# Antibody Fv design against an SseB N-terminal domain-containing protein

The target is an SseB protein N-terminal domain-containing protein from Pseudomonadota, possibly only one domain of it.

Target sequence: MDEDQAKIIHALFSQPENIYSLLWWGDPEDNKINARSFIINGHDSIPIFAHESEAKSQIAGSGFEKDLVSVKPALLAAILQGMDYAILNPGGSRPIQFKTCAVAQYAENN

Starting Fv, with heavy (HC) and light (LC) chains each numbered sequentially: VH: QVQLVQSGAEVKKPGASVKVSCKASGYSFLEHDIHWVRQAPGQGLEWMGWIFILFKTTNFAQIFQGRVTLTRDTSISTAYMDLNRLKSDDTAVYYCARLGGSSSSSSSGGMDVWGAGTTVTVSS VL: DIQMTQSPSSLSASVGDRVTITCQASQDIDKDLNWYQQQPGKAPKLLIYDATSLQTGVPSRFSGSGSGTDFTFTISSLQPEDIGTYYCQQFESPATFGGGTKLEIK

This is the structural model for those sequences.
Amino acid sequence: MDEDQAKIIHALFSQPENIYSLLWWGDPEDNKINARSFIINGHDSIPIFAHESEAKSQIAGSGFEKDLVSVKPALLAAILQGMDYAILNPGGSRPIQFKTCAVAQYAENN
Amino acid sequence: QVQLVQSGAEVKKPGASVKVSCKASGYSFLEHDIHWVRQAPGQGLEWMGWIFILFKTTNFAQIFQGRVTLTRDTSISTAYMDLNRLKSDDTAVYYCARLGGSSSSSSSGGMDVWGAGTTVTVSS
Amino acid sequence: DIQMTQSPSSLSASVGDRVTITCQASQDIDKDLNWYQQQPGKAPKLLIYDATSLQTGVPSRFSGSGSGTDFTFTISSLQPEDIGTYYCQQFESPATFGGGTKLEIK
């Protein structure tokens, strides 16, 4: 895990009351929460937004508006388990695509 | 069916800028990267950058940083590549290409649909 | 950026021959590698994605293998329409192409 990915993981999970936005799909009654992902630069990635307003702005007119969900870090960590990539703030000034395998490692140490 | 249609040939002087358009049809434009690749006469393929349409996420080859801008207009399903401060060695065919694959099927893919190319000639 | 070393730069073969082209990445790229064909005067065409997967509509005589740093592209029985230049392309970040292999028919 490189140094930049470690900083991202720490920032995402160090404040348990933070709220993040992501997109979901499927019937929650039937399944676990199913995060939507997209192939971005060849990698299947879950978009994560630090601010709901940015998520809404980026998906306006797309048809994904109804899929927006807010999660706390604990649930986010569970959602990212078993997924290959995530991308933080994809439409922001500094989007960060990272491997999710490091999230389980962070959760064990904290 | 799935198709990328590029704008016509351009002749430019050194120091000018060029904007190449790439109109998509037949697929979900929002959910795919568009990659830009150029090819100088008699040379190989040179990757320039990509844009993921829904979020406008971009990435560029180091040599194009500061000279290339990738944009899109989702209302007309069109991606754009702007290259500024043109030099004679920017003379090339410029391609747009869709990155294939679907997250719903967990299949990734390569650049599976290509435009026909746009010839940009930079001459003094 | 990850450098891709493709060999040979050119080769000449007869119809029916087995053709092998290699690419080597400057670092481990897992299976994040694609193969393209470009026929003279045409846009490139995707043949193989994710190192080994055959693109829809591509004849089964084309195949790819490898992972990590060493990758191989094979045409099991060369056909006249296979003339052109072949490129590998890695897609970690940022993407890069190999230098190309020009394939000519004897």

All structures and mutation effects here come from computation, and none has been measured in an experiment.

## 1. HC Phe52Met, HC Ser107Tyr, LC Asp32Leu

HC Phe52, in CDR-H2, rests against target Phe38 and Ile40, while HC Ser107 and LC Asp32 graze target Ile39 and His43, respectively. In the model, these mutations appear to impair binding severely relative to the starting design. The mutant cannot be placed reliably on the target. A flexible methionine may cover the hydrophobic strand less well than a flat ring, though the other mutations could contribute.

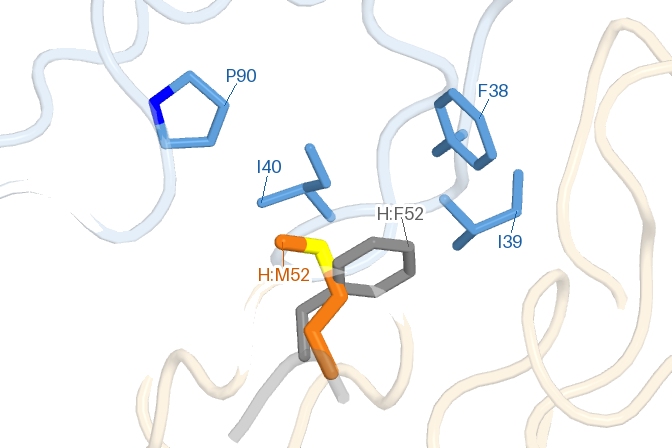
HC Phe52Met near target Phe38, Ile39, Ile40 and Pro90, with the old side chain gray, the new one orange and target residues blue. Each close-up shows one of several predicted models, with close polar atoms joined by dashes; a bond that most other predictions lack is treated as absent in the text.

## 2. HC Phe52Ser, HC Phe55Asn, HC Thr57Leu

Alongside HC Phe52, HC Phe55 contacts target Phe38, Ile40, Pro47, Phe49 and Pro90. HC Thr57 hydrogen-bonds to the target Pro90 backbone and lies against Pro90 and Pro95. Modeling suggests that, upon these mutations, the binder loses much of its affinity. No dependable complex emerges, probably because small polar residues leave the hydrophobic patch uncovered and leucine lacks threonine's hydroxyl.

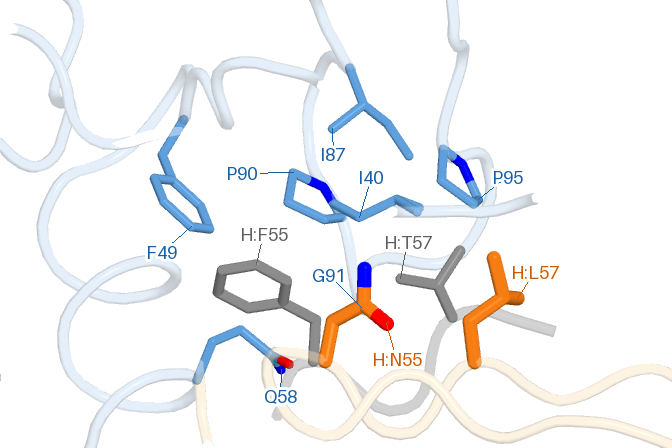
HC Phe55Asn and Thr57Leu near target Ile40, Phe49, Pro90 and Pro95.

## 3. HC Phe52Gln, HC Ser103Gly, LC Phe91Leu

HC Phe52 covers target Phe38 and Ile40, HC Ser103 skims target residues 37–39 and Asp44, and LC Phe91 meets target Gly42 and His43. What these mutations do to predicted binding is weaken it greatly. The binding mode becomes uncertain. Losing the HC Phe52 ring is again a plausible cause.

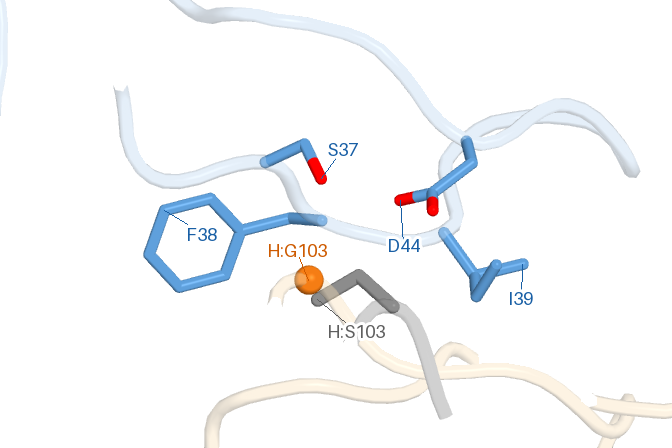
HC Ser103Gly near target Ser37, Phe38, Ile39 and Asp44.

## 4. HC Phe55Leu, HC Ser103Tyr, LC Phe91Leu

HC Phe55 fills the patch around target Pro47 and Phe49, HC Ser103 sits loosely by target Phe38, and LC Phe91 meets target Gly42 and His43. These mutations appear to impair modeled binding severely, leaving no trustworthy complex. Leucine may be too small to replace HC Phe55, or tyrosine may crowd CDR-H3.

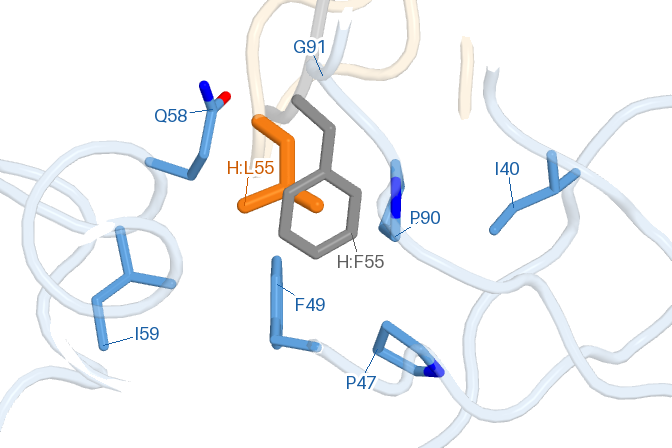
HC Phe55Leu near target Ile40, Pro47, Phe49 and Pro90.

## 5. HC Leu30Ile, HC Asp33Glu, HC Ser102Gln

In CDR-H1, HC Leu30 contacts target Ser62, and HC Asp33 lies against target Ile40 while hydrogen-bonding to the Asn41 backbone. HC Ser102 brushes target Ile39. Modeling suggests that, upon these mutations, the binder gains affinity, and this mutant becomes the running best.

HC Ile30 additionally reaches target Phe64, while HC Glu33 and Gln102 keep their predecessors' contacts. The hydrogen bond from HC Trp50 to target Asn41 disappears, as do the contacts of HC Leu99 with Asn41 and LC Phe91 with target His43. Extra hydrophobic burial may help, but no single mutation can be credited.

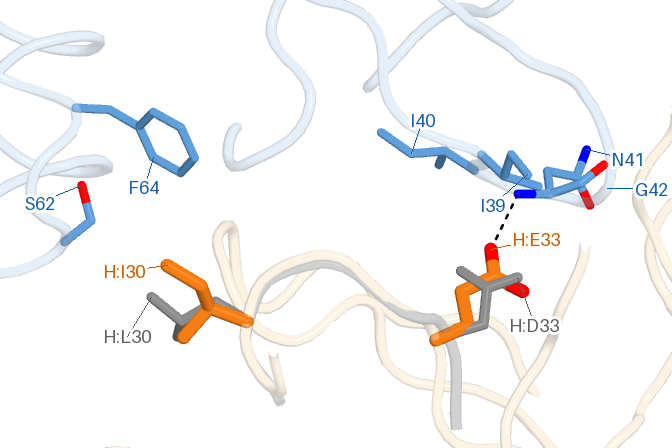
HC Asp33Glu and Leu30Ile near target Ile40, Asn41, Ser62 and Phe64.

## 6. HC Gly109Arg, LC Asp32Asn, LC Ser93Asp

In the running best, LC Asp32 hydrogen-bonds to target His43, while HC Gly109 and LC Ser93 graze target Gly42 and Asn41, respectively. What these mutations do to predicted binding is leave it about as is, so they are not kept. HC Arg109 bonds to the target Gly42 backbone, LC Asn32 only brushes His43, and LC Asp93 makes no lasting contact. One hydrogen bond may simply offset another.

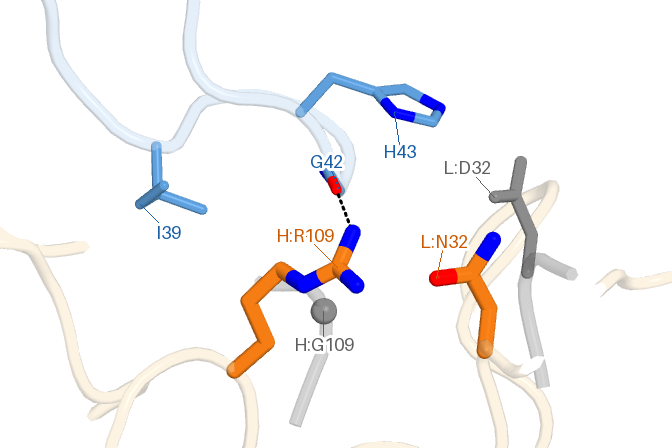
HC Gly109Arg and LC Asp32Asn near target Ile39, Gly42 and His43.

## 7. HC Glu31Pro, HC Gly101Leu, HC Ser108Ala

HC Glu31 lies against target Phe38 and Phe64, and HC Gly101 and Ser108 skim target Ile39. These mutations appear to impair binding in the model. HC Pro31 keeps only Phe38, HC Leu101 settles against Ile39, and HC Ala108 remains marginal. LC Ser93 gains a hydrogen bond to target Asn41, while LC Phe91 leaves target Gly42. Proline's shorter reach, or reduced loop freedom without glycine, may outweigh the gains.

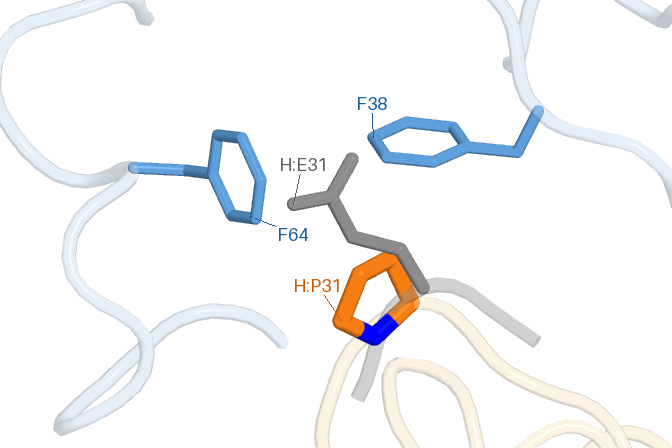
HC Glu31Pro near target Phe38 and Phe64.

## 8. HC Leu54Phe, HC Phe55Arg, LC Ser93Val

HC Leu54 contacts target Phe38 and Phe64, next to HC Phe55 in its hydrophobic patch. LC Ser93 grazes target Asn41. Modeling suggests that, upon these mutations, the binder loses much of its affinity. The complex is poorly defined. Burying arginine's charge among nonpolar residues is probably costly, and a ring at HC 54 may add crowding.

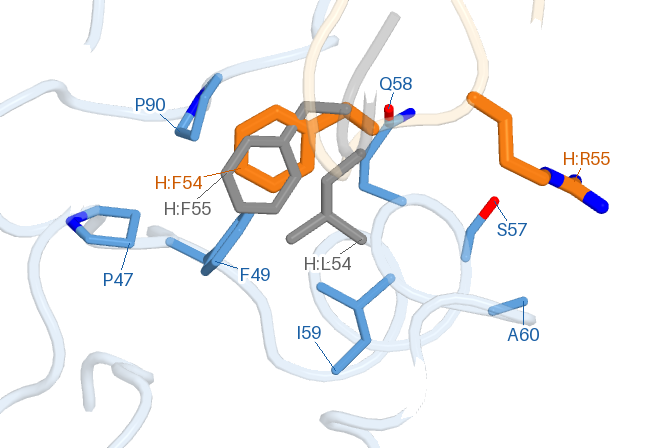
HC Leu54Phe and Phe55Arg near target Pro47, Phe49, Ile59 and Pro90.

## 9. HC Glu33Arg, HC Trp50Ile, LC Asp32Glu

HC Glu33 and Trp50 both engage target Ile40 and Asn41, and LC Asp32 bonds to target His43. What these mutations do to predicted binding is weaken it drastically, with no reliable placement. Arginine's side chain cannot accept a backbone hydrogen bond as glutamate's can, and isoleucine offers less surface than tryptophan. Either could loosen the hold on this turn.

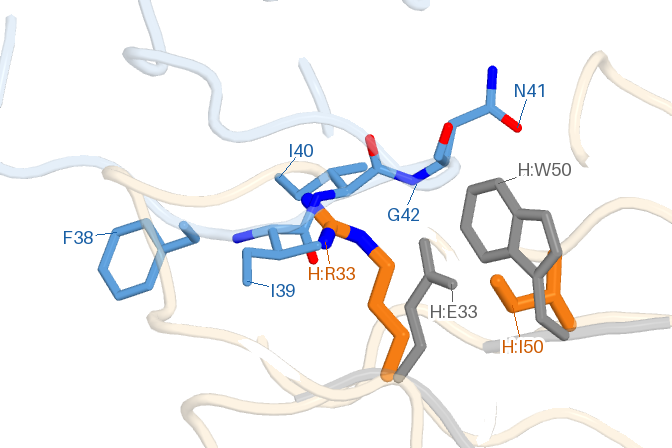
HC Glu33Arg and Trp50Ile, laid onto the earlier design's pose, near target Ile40, Asn41 and Gly42.

## 10. HC Glu31Tyr, HC Phe55Asp, LC Phe91Tyr

HC Glu31 touches target Phe38 and Phe64, HC Phe55 occupies the patch by target Phe49, and LC Phe91 rests on target Gly42. These mutations appear to impair modeled binding severely, and no convincing complex forms. Aspartate is the likeliest cause, being both short and charged in a nonpolar site.

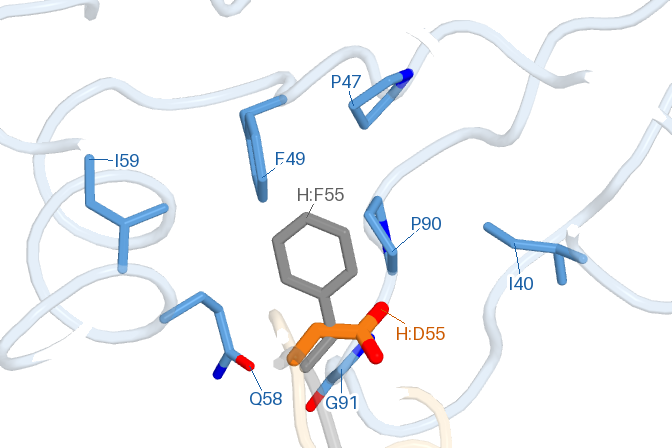
HC Phe55Asp near target Ile40, Pro47, Phe49 and Pro90.

## 11. HC Ile30Leu, LC Asp32Tyr, LC Phe91His

HC Ile30 contacts target Ser62 and Phe64, LC Asp32 bonds to target His43, and LC Phe91 rests on target Gly42. Modeling suggests that, upon these mutations, the binder roughly retains its affinity, and the running best stands. HC Leu30 gives up Phe64, LC Tyr32 leans on His43, and LC His91 bonds to the Gly42 backbone. HC Ser103 also meets target Phe38. The light-chain edge seems to accept either polar or packing contacts.

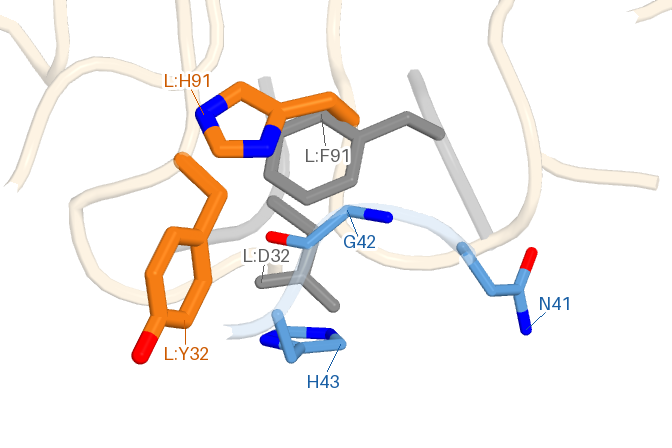
LC Phe91His and Asp32Tyr near target Asn41, Gly42 and His43.

## 12. HC Ser103Ala, LC Asp30Thr, LC Phe91Leu

HC Ser103 brushes target Asp44, LC Asp30 has no persistent partner, and LC Phe91 rests on target Gly42. What these mutations do to predicted binding is leave it essentially unchanged, so they are dropped.

HC Ala103 stays marginal, neither new LC residue holds a contact, and HC Glu33 stops packing against target Ile40. Hydrogen bonds from the HC Ser104 backbone to target Asp44 and from LC Ser93 to target Asn41 may compensate. Since LC Phe91Leu is tolerated here, the losses in mutants 3 and 4 probably stem from their HC mutations.

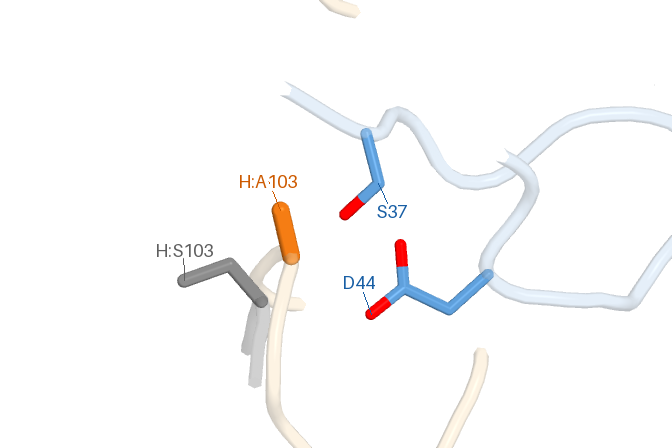
HC Ser103Ala near target Ser37 and Asp44.

## 13. HC Phe52Leu, HC Leu54Met, LC Phe91Tyr

HC Phe52 and Leu54 together cover target Phe38, Ile40 and Phe64, while LC Phe91 meets target Gly42. These mutations appear to impair binding severely in the model, which finds no settled arrangement. As with methionine, hydrophobicity alone seems insufficient at HC 52, suggesting that ring shape matters.

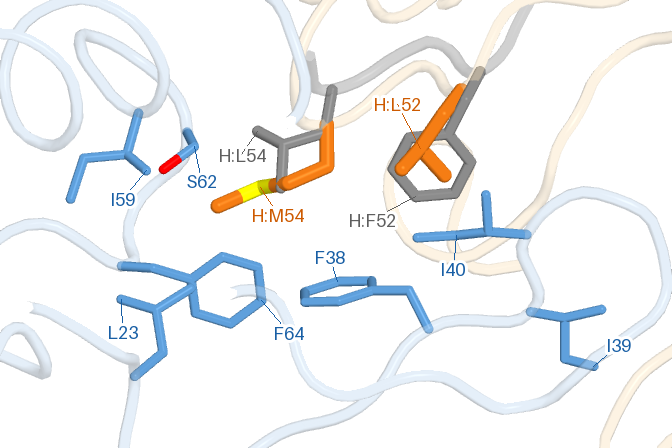
HC Leu54Met and Phe52Leu near target Phe38, Ile40 and Phe64.

## 14. HC Gln102Ile, HC Ser104Asp, LC Pro94Ser

HC Gln102, in CDR-H3, only skims target Ile39, and neither HC Ser104 nor LC Pro94 holds a contact. Modeling suggests that, upon these mutations, the binder gains affinity, making this mutant the running best.

HC Ile102 nestles against target Phe38, Ile39 and Asp44. HC Asp104 has no steady partner, LC Ser94 grazes target Asn41, and HC Trp50 regains its hydrogen bond to Asn41. A branched nonpolar side chain plausibly suits this largely hydrophobic strand, although its effect is not isolated.

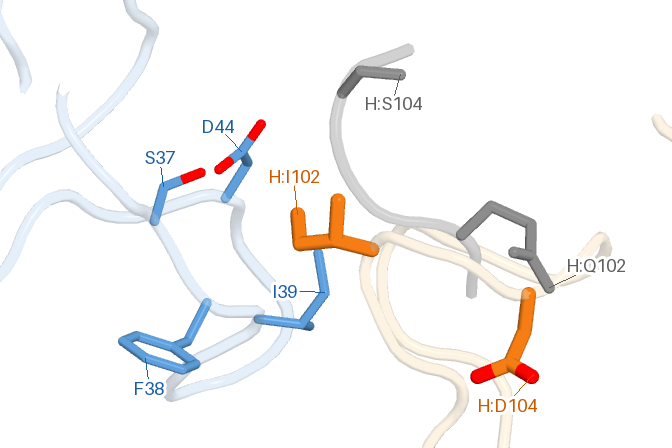
HC Gln102Ile and Ser104Asp near target Ser37, Phe38, Ile39 and Asp44.

## 15. HC Ser108Asp, HC Gly109Arg, LC Ser94Thr

HC Ser108 brushes target Gly42, HC Gly109 brushes target Ile39 and Gly42, and LC Ser94 grazes target Asn41. What these mutations do to predicted binding is weaken it. HC Arg109 lies against Ile39 and again bonds to the Gly42 backbone, HC Asp108 skims Ile39, and LC Thr94 loses contact. LC Asp32 and Phe91 release target His43 and Gly42. As in mutant 6, the arginine may be displacing light-chain contacts.

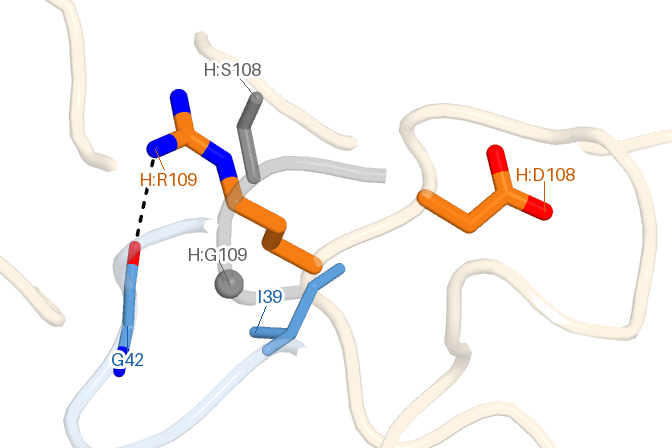
HC Gly109Arg and Ser108Asp near target Ile39 and Gly42.

## 16. HC Glu33Gln, HC Phe55Ile, HC Ile102Tyr

HC Glu33 bonds to the target Asn41 backbone, HC Phe55 fills the patch by target Phe49, and HC Ile102 contacts target Phe38, Ile39 and Asp44. These mutations appear to impair modeled binding severely, and the complex becomes unreliable. Isoleucine, like leucine, may underfill the HC 55 site, but all three mutations disturb established contacts.

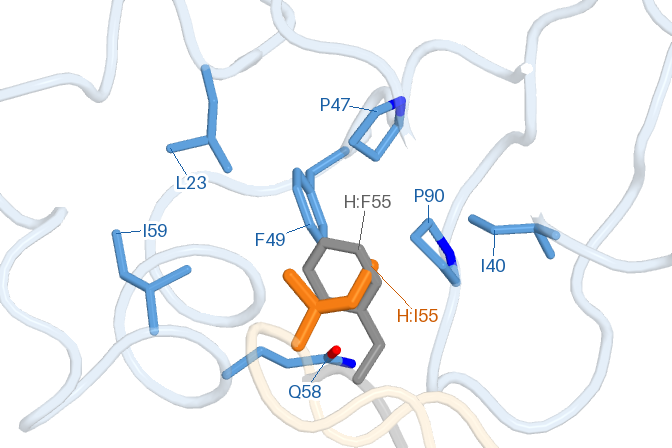
HC Phe55Ile near target Ile40, Pro47, Phe49 and Pro90.

## 17. HC Glu33Asp, HC Phe55Asn, HC Gly101Pro

HC Glu33 engages target Ile40 and Asn41, HC Phe55 spans target Phe38, Ile40, Pro47, Phe49 and Pro90, and HC Gly101 grazes target Ile39. Modeling suggests that, upon these mutations, the binder loses much of its affinity. No dependable binding mode remains. Aspartate at HC 33 makes the same contacts in the starting design, so suspicion falls on the lost ring or a proline-stiffened CDR-H3.

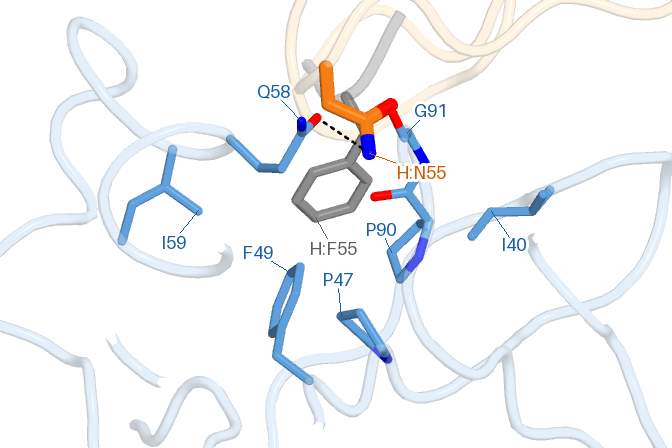
HC Phe55Asn near target Ile40, Pro47, Phe49 and Pro90.

## Best design and target preferences

Mutant 14 is the best overall, with a confidently modeled interface and far better predicted binding than the start. It carries HC Leu30Ile, Asp33Glu, Ser102Ile and Ser104Asp, plus LC Pro94Ser.

Final sequence: VH: QVQLVQSGAEVKKPGASVKVSCKASGYSFIEHEIHWVRQAPGQGLEWMGWIFILFKTTNFAQIFQGRVTLTRDTSISTAYMDLNRLKSDDTAVYYCARLGGISDSSSSGGMDVWGAGTTVTVSS VL: DIQMTQSPSSLSASVGDRVTITCQASQDIDKDLNWYQQQPGKAPKLLIYDATSLQTGVPSRFSGSGSGTDFTFTISSLQPEDIGTYYCQQFESSATFGGGTKLEIK

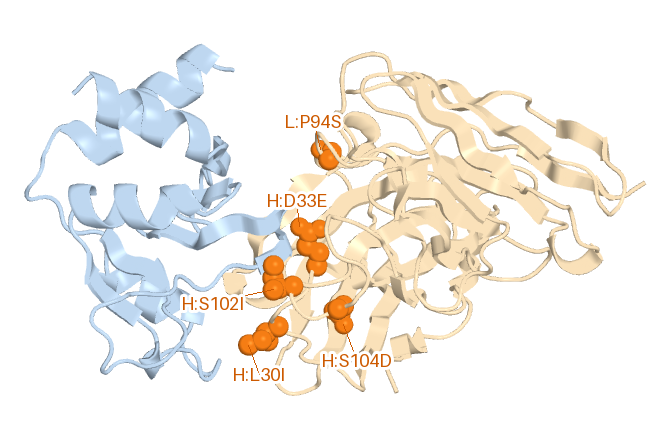
The whole final complex, with the target pale blue, the binder pale orange and side chains that differ from the start as orange spheres.

The predictions favor an aromatic CDR-H2 core, with HC Phe52 over target Phe38 and Ile40, and HC Phe55 extending to Pro47, Phe49 and Pro90. Every mutant replacing either ring fares far worse, though always alongside other mutations. Around this core, the favored design places HC Ile30, Glu31 and Leu54 against target Phe64, and a branched hydrophobic residue at HC 102 against target Phe38 and Ile39.

The preferred polar anchors are an acidic residue at HC 33 and tryptophan at HC 50 for target Asn41, and threonine at HC 57 for the target Pro90 backbone. LC 32 and 91, facing target His43 and Gly42, are more forgiving.

The models argue against aliphatic, polar or charged substitutes for the two CDR-H2 rings, and against extra CDR-H3 contacts that come at the expense of existing ones.